# Designing a minibinder against a glyoxalase family protein

The target, a glyoxalase family protein or one domain of it: MFSHVCIGVVDFDRAFAFYSTQAEALGLSLRFVDRASPWAGWQPAEGGRPLFVITAPYDGKPATPGNGQMTAFLAADRKTVDRCHALALSMGATCEGPPGLRPEYHANYYGAYFRDADGNKICVCVHDPLP

The starting design, an 88-residue minibinder: GNALELEDFEFEDEEDRETARSILERLDELDEDESADEVVELIKRMYENPGSRYNIPEVFYLLMKKGKKEVAFEAAERFSEYVEEENQ

The two are predicted to dock like this:
């Protein structure tokens, strides 16, 4: 479906630390990093695509978040959703919705929402029922 | 390679860097609860210092790089509850 998804970041080293930590919790693996560009990308544990990429904007201006834009990561289970949200808040993210059921989407939807330090909105969610 | 080390990050407060170094060097000697206790204490101190909050993601990154993800998860859970209670 997607080849890759890309978000802009202002402070690359801080963003890399933040998303490396999220990736570890989600079971993603680092595909590439180049501090000179700068940019980095993570892939699924099994490799391949899609990639999640963080980058300085091409035009050299500070990144800004897009209004209404959100990147959603698929978690393996509800505990992973909880962990990603807790990690994000601990690392200075702003809560946009604590982990929980949102039955208005569907009965088993469990998701959490936060904004990174650059204002990018992130969701972590799982669609599977509890065992 | 491509990994970042403690020395690659710009810490606002050198005492916080030295505390992080001490924790990171002793992770194999401390049990998980002791490690989480020390990490939470450091992170709370950094949170109360506006300049040092900037370095909190780097502490978590270094824990993950050392293979201590369970310490990082526990510390984050305890600290995020602290932050949420402060905002209540």
């Amino acid at each position: 479906m997607f080849s890759h998804v890309c978000i802009g970041v202002v402070d690359f080293d801080r963003a890399f630390a933040f998303y490396s930590t999220q990736a570890e919790a989600l079971g993603l693996s680092l595909r590439f990093v180049d501090r000179a560009s700068p940019w980095a990308g993570w892939q699924p544990a099994e490799g391949g695509r899609p990639l999640f990429v963080i980058t300085a904007p091409y035009d050299g201006k500070p990144a800004t978040p897009g209004n209404g834009q959100m990147t959603a990561f698929l978690a393996a289970d509800r505990k992973t959703v909880d962990r990603c949200h807790a990690l994000a808040l601990s690392m200075g993210a702003t809560c946009e919705g604590p982990p929980g059921l949102r039955p208005e989407y569907h009965a088993n939807y469990y998701g959490a929402y936060f904004r990174d330090a650059d204002g990018n909105k992130i969701c972590v969610c799982v669609h599977d029922p509890l065992p | 390679g491509n990994a970042l080390e403690l020395e690659d990050f710009e810490f606002e407060d050198e005492e916080d860097r030295e505390t992080a170094r001490s924790i990171l060097e002793r992770l194999d000697e401390l049990d998980e609860d002791e490690s989480a206790d020390e990490v939470v204490e450091l992170i709370k101190r950094m949170y109360e210092n506006p300049g040092s909050r900037y370095n909190i993601p780097e502490v978590f990154y270094l824990l993950m790089k050392k293979g201590k993800k369970e310490v990082a998860f526990e510390a984050a859970e305890r600290f995020s509850e602290y932050v949420e209670e402060e905002n209540q």

The site lay mainly on two helical stretches of the target, F12 to A25 and R83 to M91. Helices 3 and 4 of the binder covered them, while its N-terminal loop reached the target's D13, F16, V33 and R35.

Nothing was tested in the lab, and all structures and effects on binding are model predictions. Each mutant was compared with its parent, the best design up to that point. Edit positions always refer to the binder.

## The faces of helices 3 and 4

The first mutant changed A to Y at position 76 and E to L at position 84, and its predicted binding was far weaker. In the parent, A76 sat against the target's A86 and L87 with a backbone hydrogen bond to S90, and E84 touched the target's L89. The mutant could not be placed reliably. A tyrosine may not fit where the helices approach so closely, though either edit could be responsible.

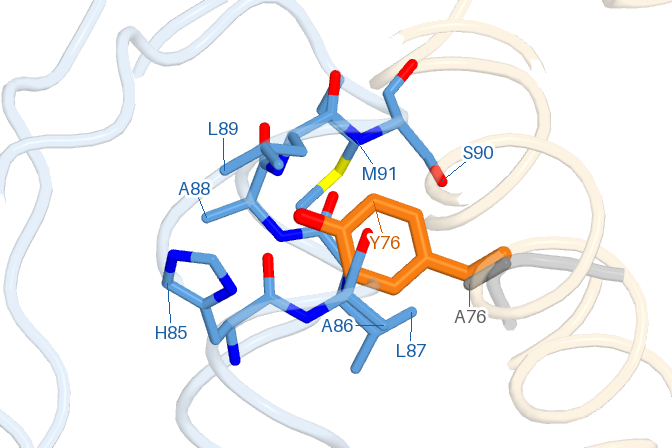
A to Y at position 76, laid onto the parent's pose near target A86, L87 and S90, with the old side chain gray, the new one orange and target residues blue. The close-ups each come from a single predicted structure, whose polar contacts are dashed; a bond that most other predictions lack is treated as absent in the text.

Changing F to V at position 60 and F to E at position 73 was predicted to destabilize the complex severely. F60 had covered the target's L87, S90 and M91, and F73 its A25, R83 and L87. No dependable binding arrangement emerged, plausibly because this largely nonpolar patch was left facing a short side chain and a charged one.

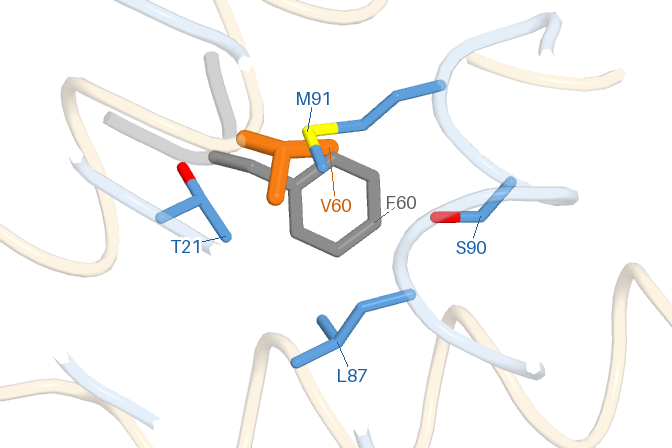
F to V at position 60, with target T21, L87, S90 and M91.

With D to E at position 8 and A to R at position 76, the design was expected to be a much weaker binder. Its position on the target became uncertain. D8 had only grazed the target's D13 and R35, and glutamate kept its charge, so the long arginine in alanine's snug place was the likelier cause.

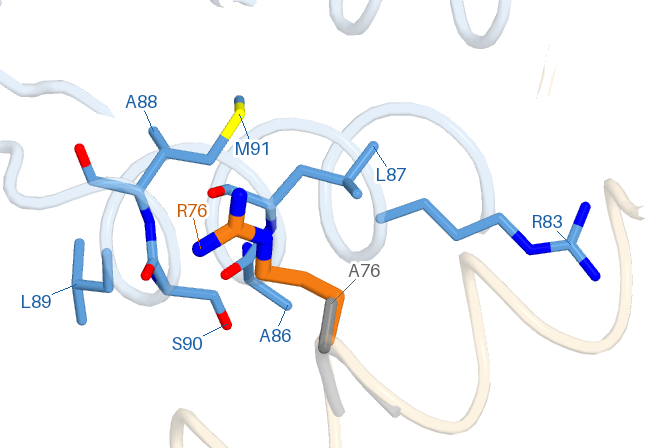
A to R at position 76, laid onto the parent's pose near target A86, L87 and S90.

The next mutant combined P to E at position 57 with F to V at position 60 and was far inferior by the score. P57 had nestled among the target's R14, A17, F18 and M91, and the model found no convincing fit for the mutant. Adding a charge there while shrinking F60 probably spoiled the nonpolar face of helix 3.

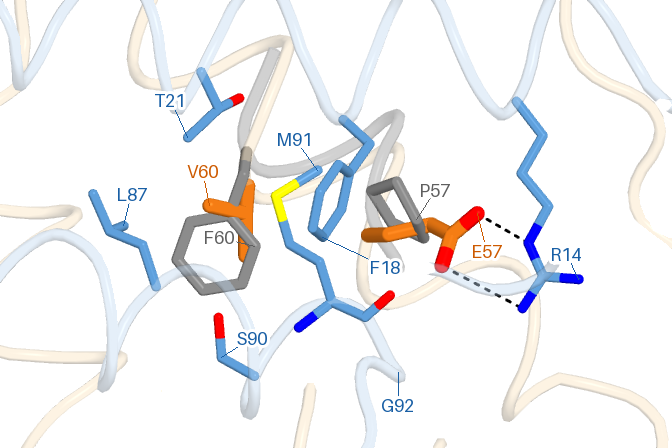
P to E at position 57 and F to V at position 60, with target R14, F18, L87 and M91.

## Across the rim and the center

Two charge reversals, E to K at position 58 and E to R at position 70, left predicted binding about the same. E58 had brushed the target's R14 and A17, whereas K58 brushed only A17. R70 lost the salt bridge that E70 had made with the target's R83, suggesting that the bridge was dispensable. The parent was kept.

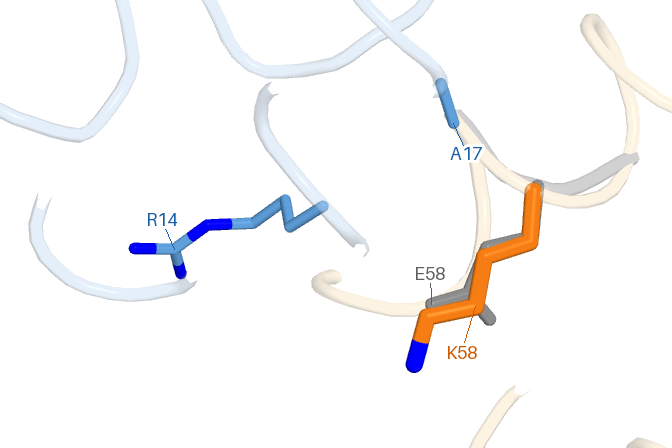
E to K at position 58, with target R14 and A17.

A to M at position 76, together with F to Y at position 79, was predicted to diminish binding sharply. F79 had rested on the target's S90, beside the backbone hydrogen bond from A76, but the mutant's contacts could not be established. Even flexible methionine may have been too large, although the added hydroxyl at 79 was not ruled out.

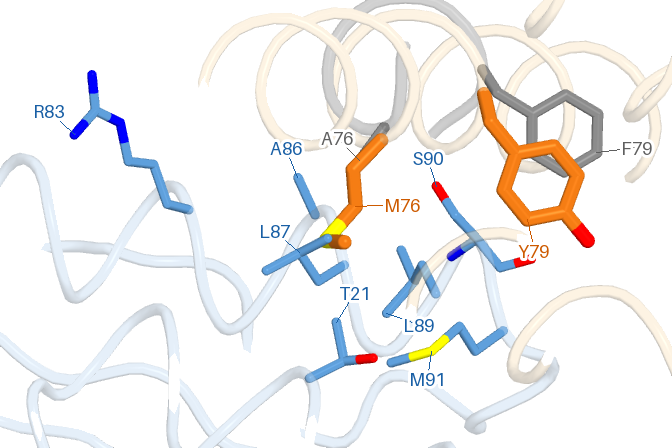
A to M at position 76 and F to Y at position 79, laid onto the parent's pose near target A86, L87 and S90.

Predicted binding was also far weaker after F to M at position 73 and A to I at position 76. The parent's residues had both touched the target's L87, and the mutant had no trustworthy placement. Both new side chains were hydrophobic, which pointed to shape: a flat ring was gone and a branched group had replaced a methyl.

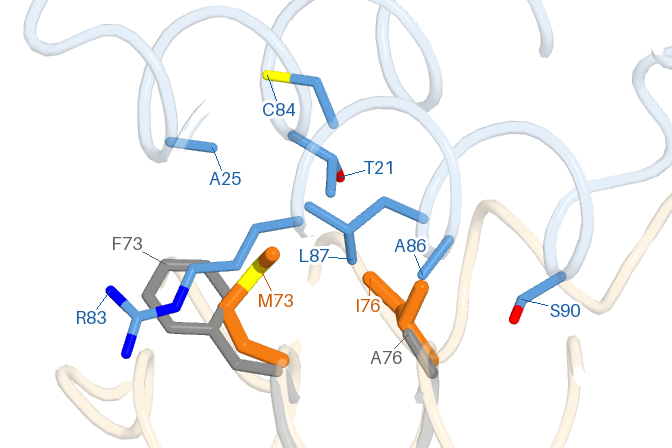
F to M at position 73 and A to I at position 76, laid onto the parent's pose near target A25, R83, A86 and L87.

A mutant with F to S at position 9 and E to D at position 58 was level with the parent by the score and was not adopted. The shorter side chains lost F9's contact with the target's D13 and E58's light touch on R14 and A17. The binder's N2, L4 and Y54 also let go of the target's V33, F16 and R14, respectively. These rim contacts apparently contributed little here.

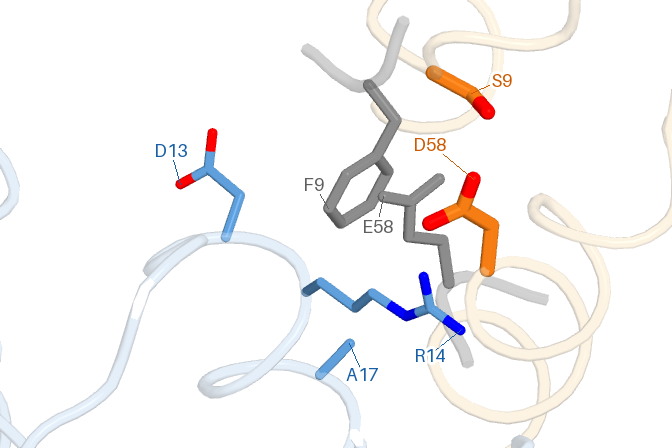
F to S at position 9 and E to D at position 58, with target D13, R14 and A17.

Pairing E to R at position 70 with A to L at position 76 gave what was expected to be a far weaker binder. The model could not settle where it sat. Since R70 had been tolerated in an earlier mutant, the likely problem was leucine crowding the target's A86 and L87, where alanine had fitted.

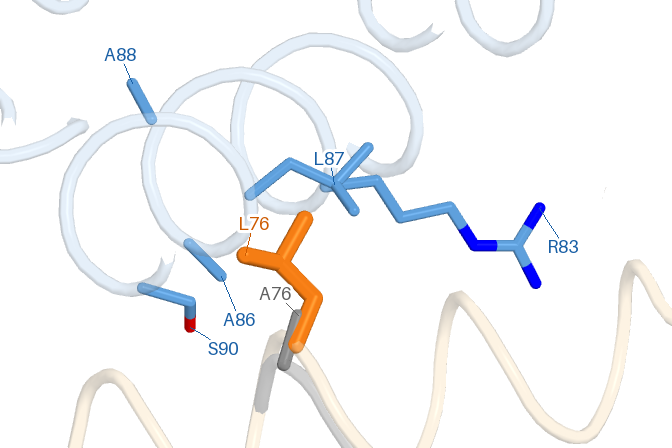
A to L at position 76, laid onto the parent's pose near target A86, L87 and S90.

M to F at position 64 and A to P at position 72 were together predicted to diminish binding. F64 kept methionine's contacts with the target's T21, E24 and L87, while P72 lost alanine's faint contact with L87. The binder's F60 also left the target's L87, and its A76 left A86. Proline lacks the backbone NH that a helix uses and may have distorted helix 4, or the rigid ring at 64 may have displaced its neighbors.

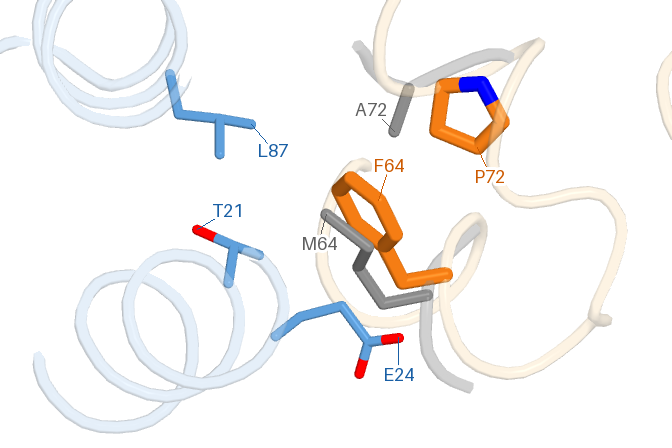
M to F at position 64 and A to P at position 72, with target T21, E24 and L87.

## The N-terminal loop and helix 4

Changing A to G at position 3 and F to H at position 79 was predicted to boost binding, and this mutant became the parent. G3 came lightly against the target's F16, which alanine had not steadily reached, while N2 lost the target's V33. H79 lay on the target's S90 as phenylalanine had, and the binder's S80 gained a backbone hydrogen bond to that serine. A smaller, polar ring may have suited S90, or glycine may have freed the loop to settle.

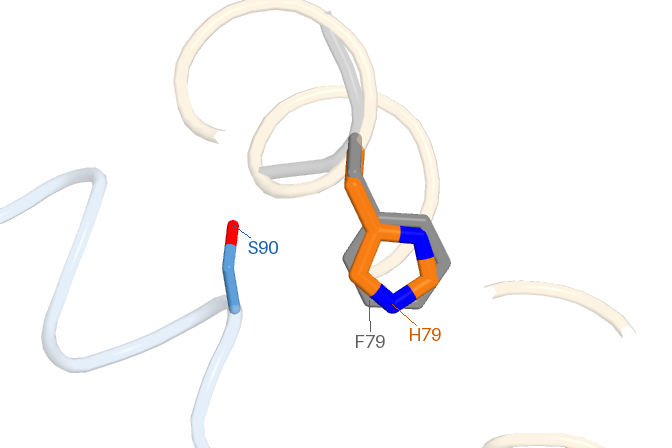
F to H at position 79, with target S90.

L to M at position 4 with F to Y at position 73 made predicted binding stronger, and both edits were carried forward. M4 met the same target residues as leucine, D13, F16 and R35, and Y73 stayed on the target's A25, R83 and L87. The contacts therefore did not explain the gain, though tyrosine plausibly suited a partly polar spot by keeping the ring and adding a hydroxyl.

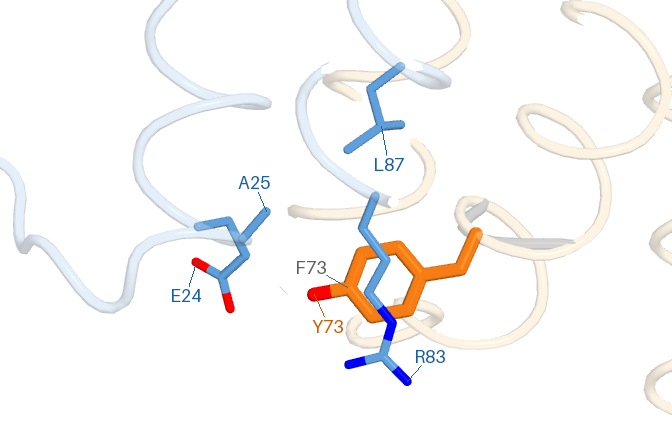
F to Y at position 73, with target E24, A25, R83 and L87.

The mutant with G to E at position 3 and A to I at position 76 was far inferior by the score. G3 had skimmed the target's F16 and V33, and A76 had still held its close position on the target helix. No reliable complex was obtained, as with every earlier enlargement of A76, although a charge beside those nonpolar loop contacts could have contributed.

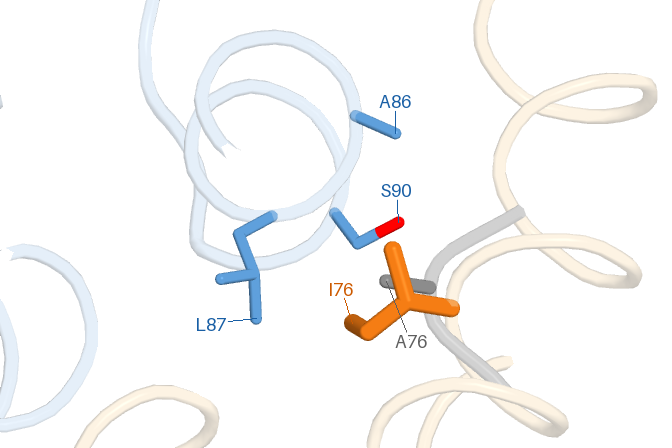
A to I at position 76, with target A86, L87 and S90.

D to Y at position 8 and S to W at position 80 were predicted to destabilize the complex greatly. W80 spread from the target's A86 onto H85 and L89 but lacked serine's backbone hydrogen bond to S90. Y8 gave up aspartate's slight contacts with the target's D13 and R35. The binder's M4 lost those same residues, and its E84 lost the target's L89. The added bulk seems to have cost more contact elsewhere than it supplied.

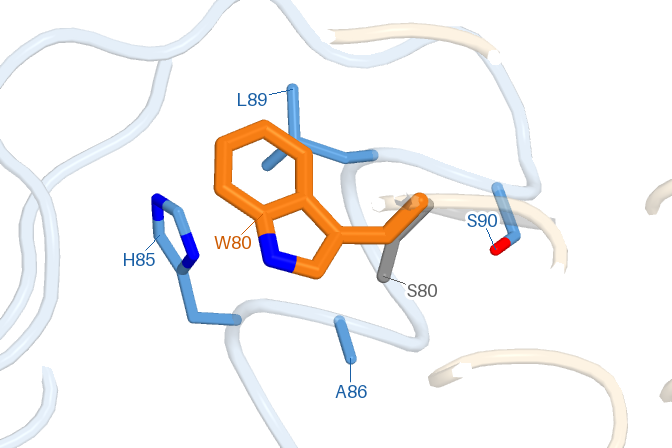
S to W at position 80, with target H85, A86, L89 and S90.

## Helix 3 and its surroundings

After F to W at position 60 and Y to A at position 61, predicted binding was much weaker. W60 kept the target's L87, S90 and M91 and added a hydrogen bond to S90. The binder's I56 settled on the target's M91, and its E70 bridged to R83. However, Y61 had covered the target's F16, A17 and S20 with a backbone hydrogen bond to T21, and A61 only grazed T21. M4 also lost its target contacts. Removing the tyrosine probably outweighed the gains.

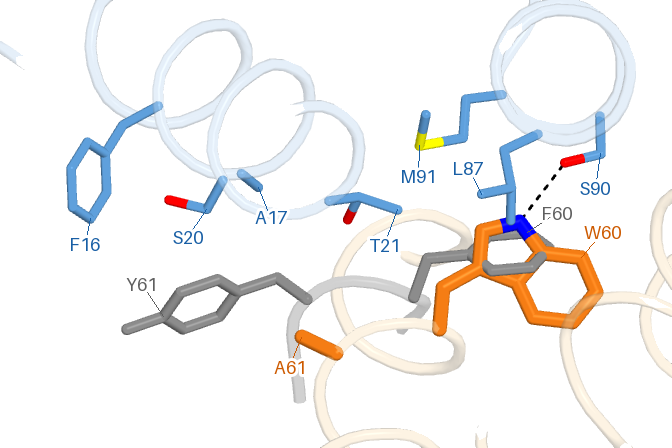
F to W at position 60 and Y to A at position 61, with target F16, A17, S20, T21, L87, S90 and M91.

I to N at position 56, combined with E to K at position 84, was expected to yield a far weaker binder. Isoleucine had just reached the target's S90 and M91, whereas N56 hydrogen-bonded to the S90 backbone and leaned on M91. K84 lost glutamate's contact with the target's L89. The binder shifted, losing S80's hydrogen bond to the target's S90 and M4's contact with F16, so the new bond apparently did not make up for the disturbed fit.

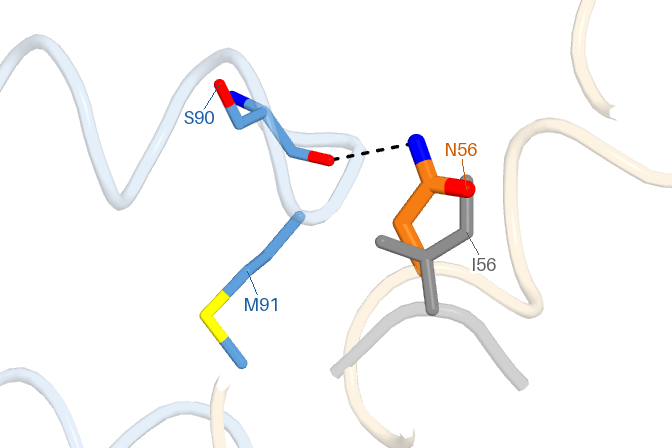
I to N at position 56, with target S90 and M91.

G to S at position 1 with Y to R at position 54 was predicted to stabilize the complex, and both edits were kept. Neither residue at position 1 made steady contact. Y54 had lain against the target's R14, while R54 formed a salt bridge with the target's D11. That charge pairing was the likelier source of the gain, though it was not tested alone.

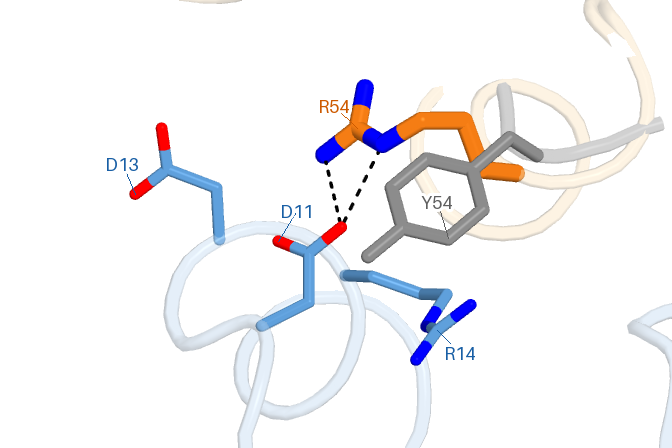
Y to R at position 54, with target D11, D13 and R14.

## The whole interface

The best design carried S1, G3, M4, R54, Y73 and H79. It was far superior to the start by the score, and its interface was predicted with confidence.

Its sequence: SNGMELEDFEFEDEEDRETARSILERLDELDEDESADEVVELIKRMYENPGSRRNIPEVFYLLMKKGKKEVAYEAAERHSEYVEEENQ

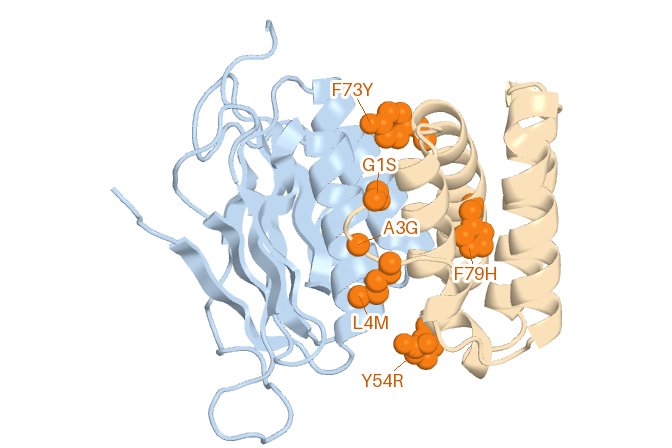
The final complex, with the target pale blue, the binder pale orange and side chains that differ from the start as orange spheres.

The predictions favored a close-fitting, largely nonpolar center. On helix 3, this meant P57 against the target's A17, F18 and M91, F60 over L87 and M91, Y61 across F16 to T21, and M64 beside T21 and E24. On helix 4, they favored an aromatic ring at 73 and small residues at 76 and 80, where the binder approached the target's A86 and made backbone hydrogen bonds to S90. Around the center, they favored arginine at 54 for the target's D11, histidine at 79, and glycine and methionine at 3 and 4, while positions 9, 58 and 70 appeared tolerant.

Because edits came in pairs, these preferences remain inferences. The predictions argued most consistently against enlarging A76. They also disfavored mutants that removed the rings at 60, 61 or 73, put a charge at 57, placed proline at 72 or tryptophan at 80, or gained a hydrogen bond while losing established contacts.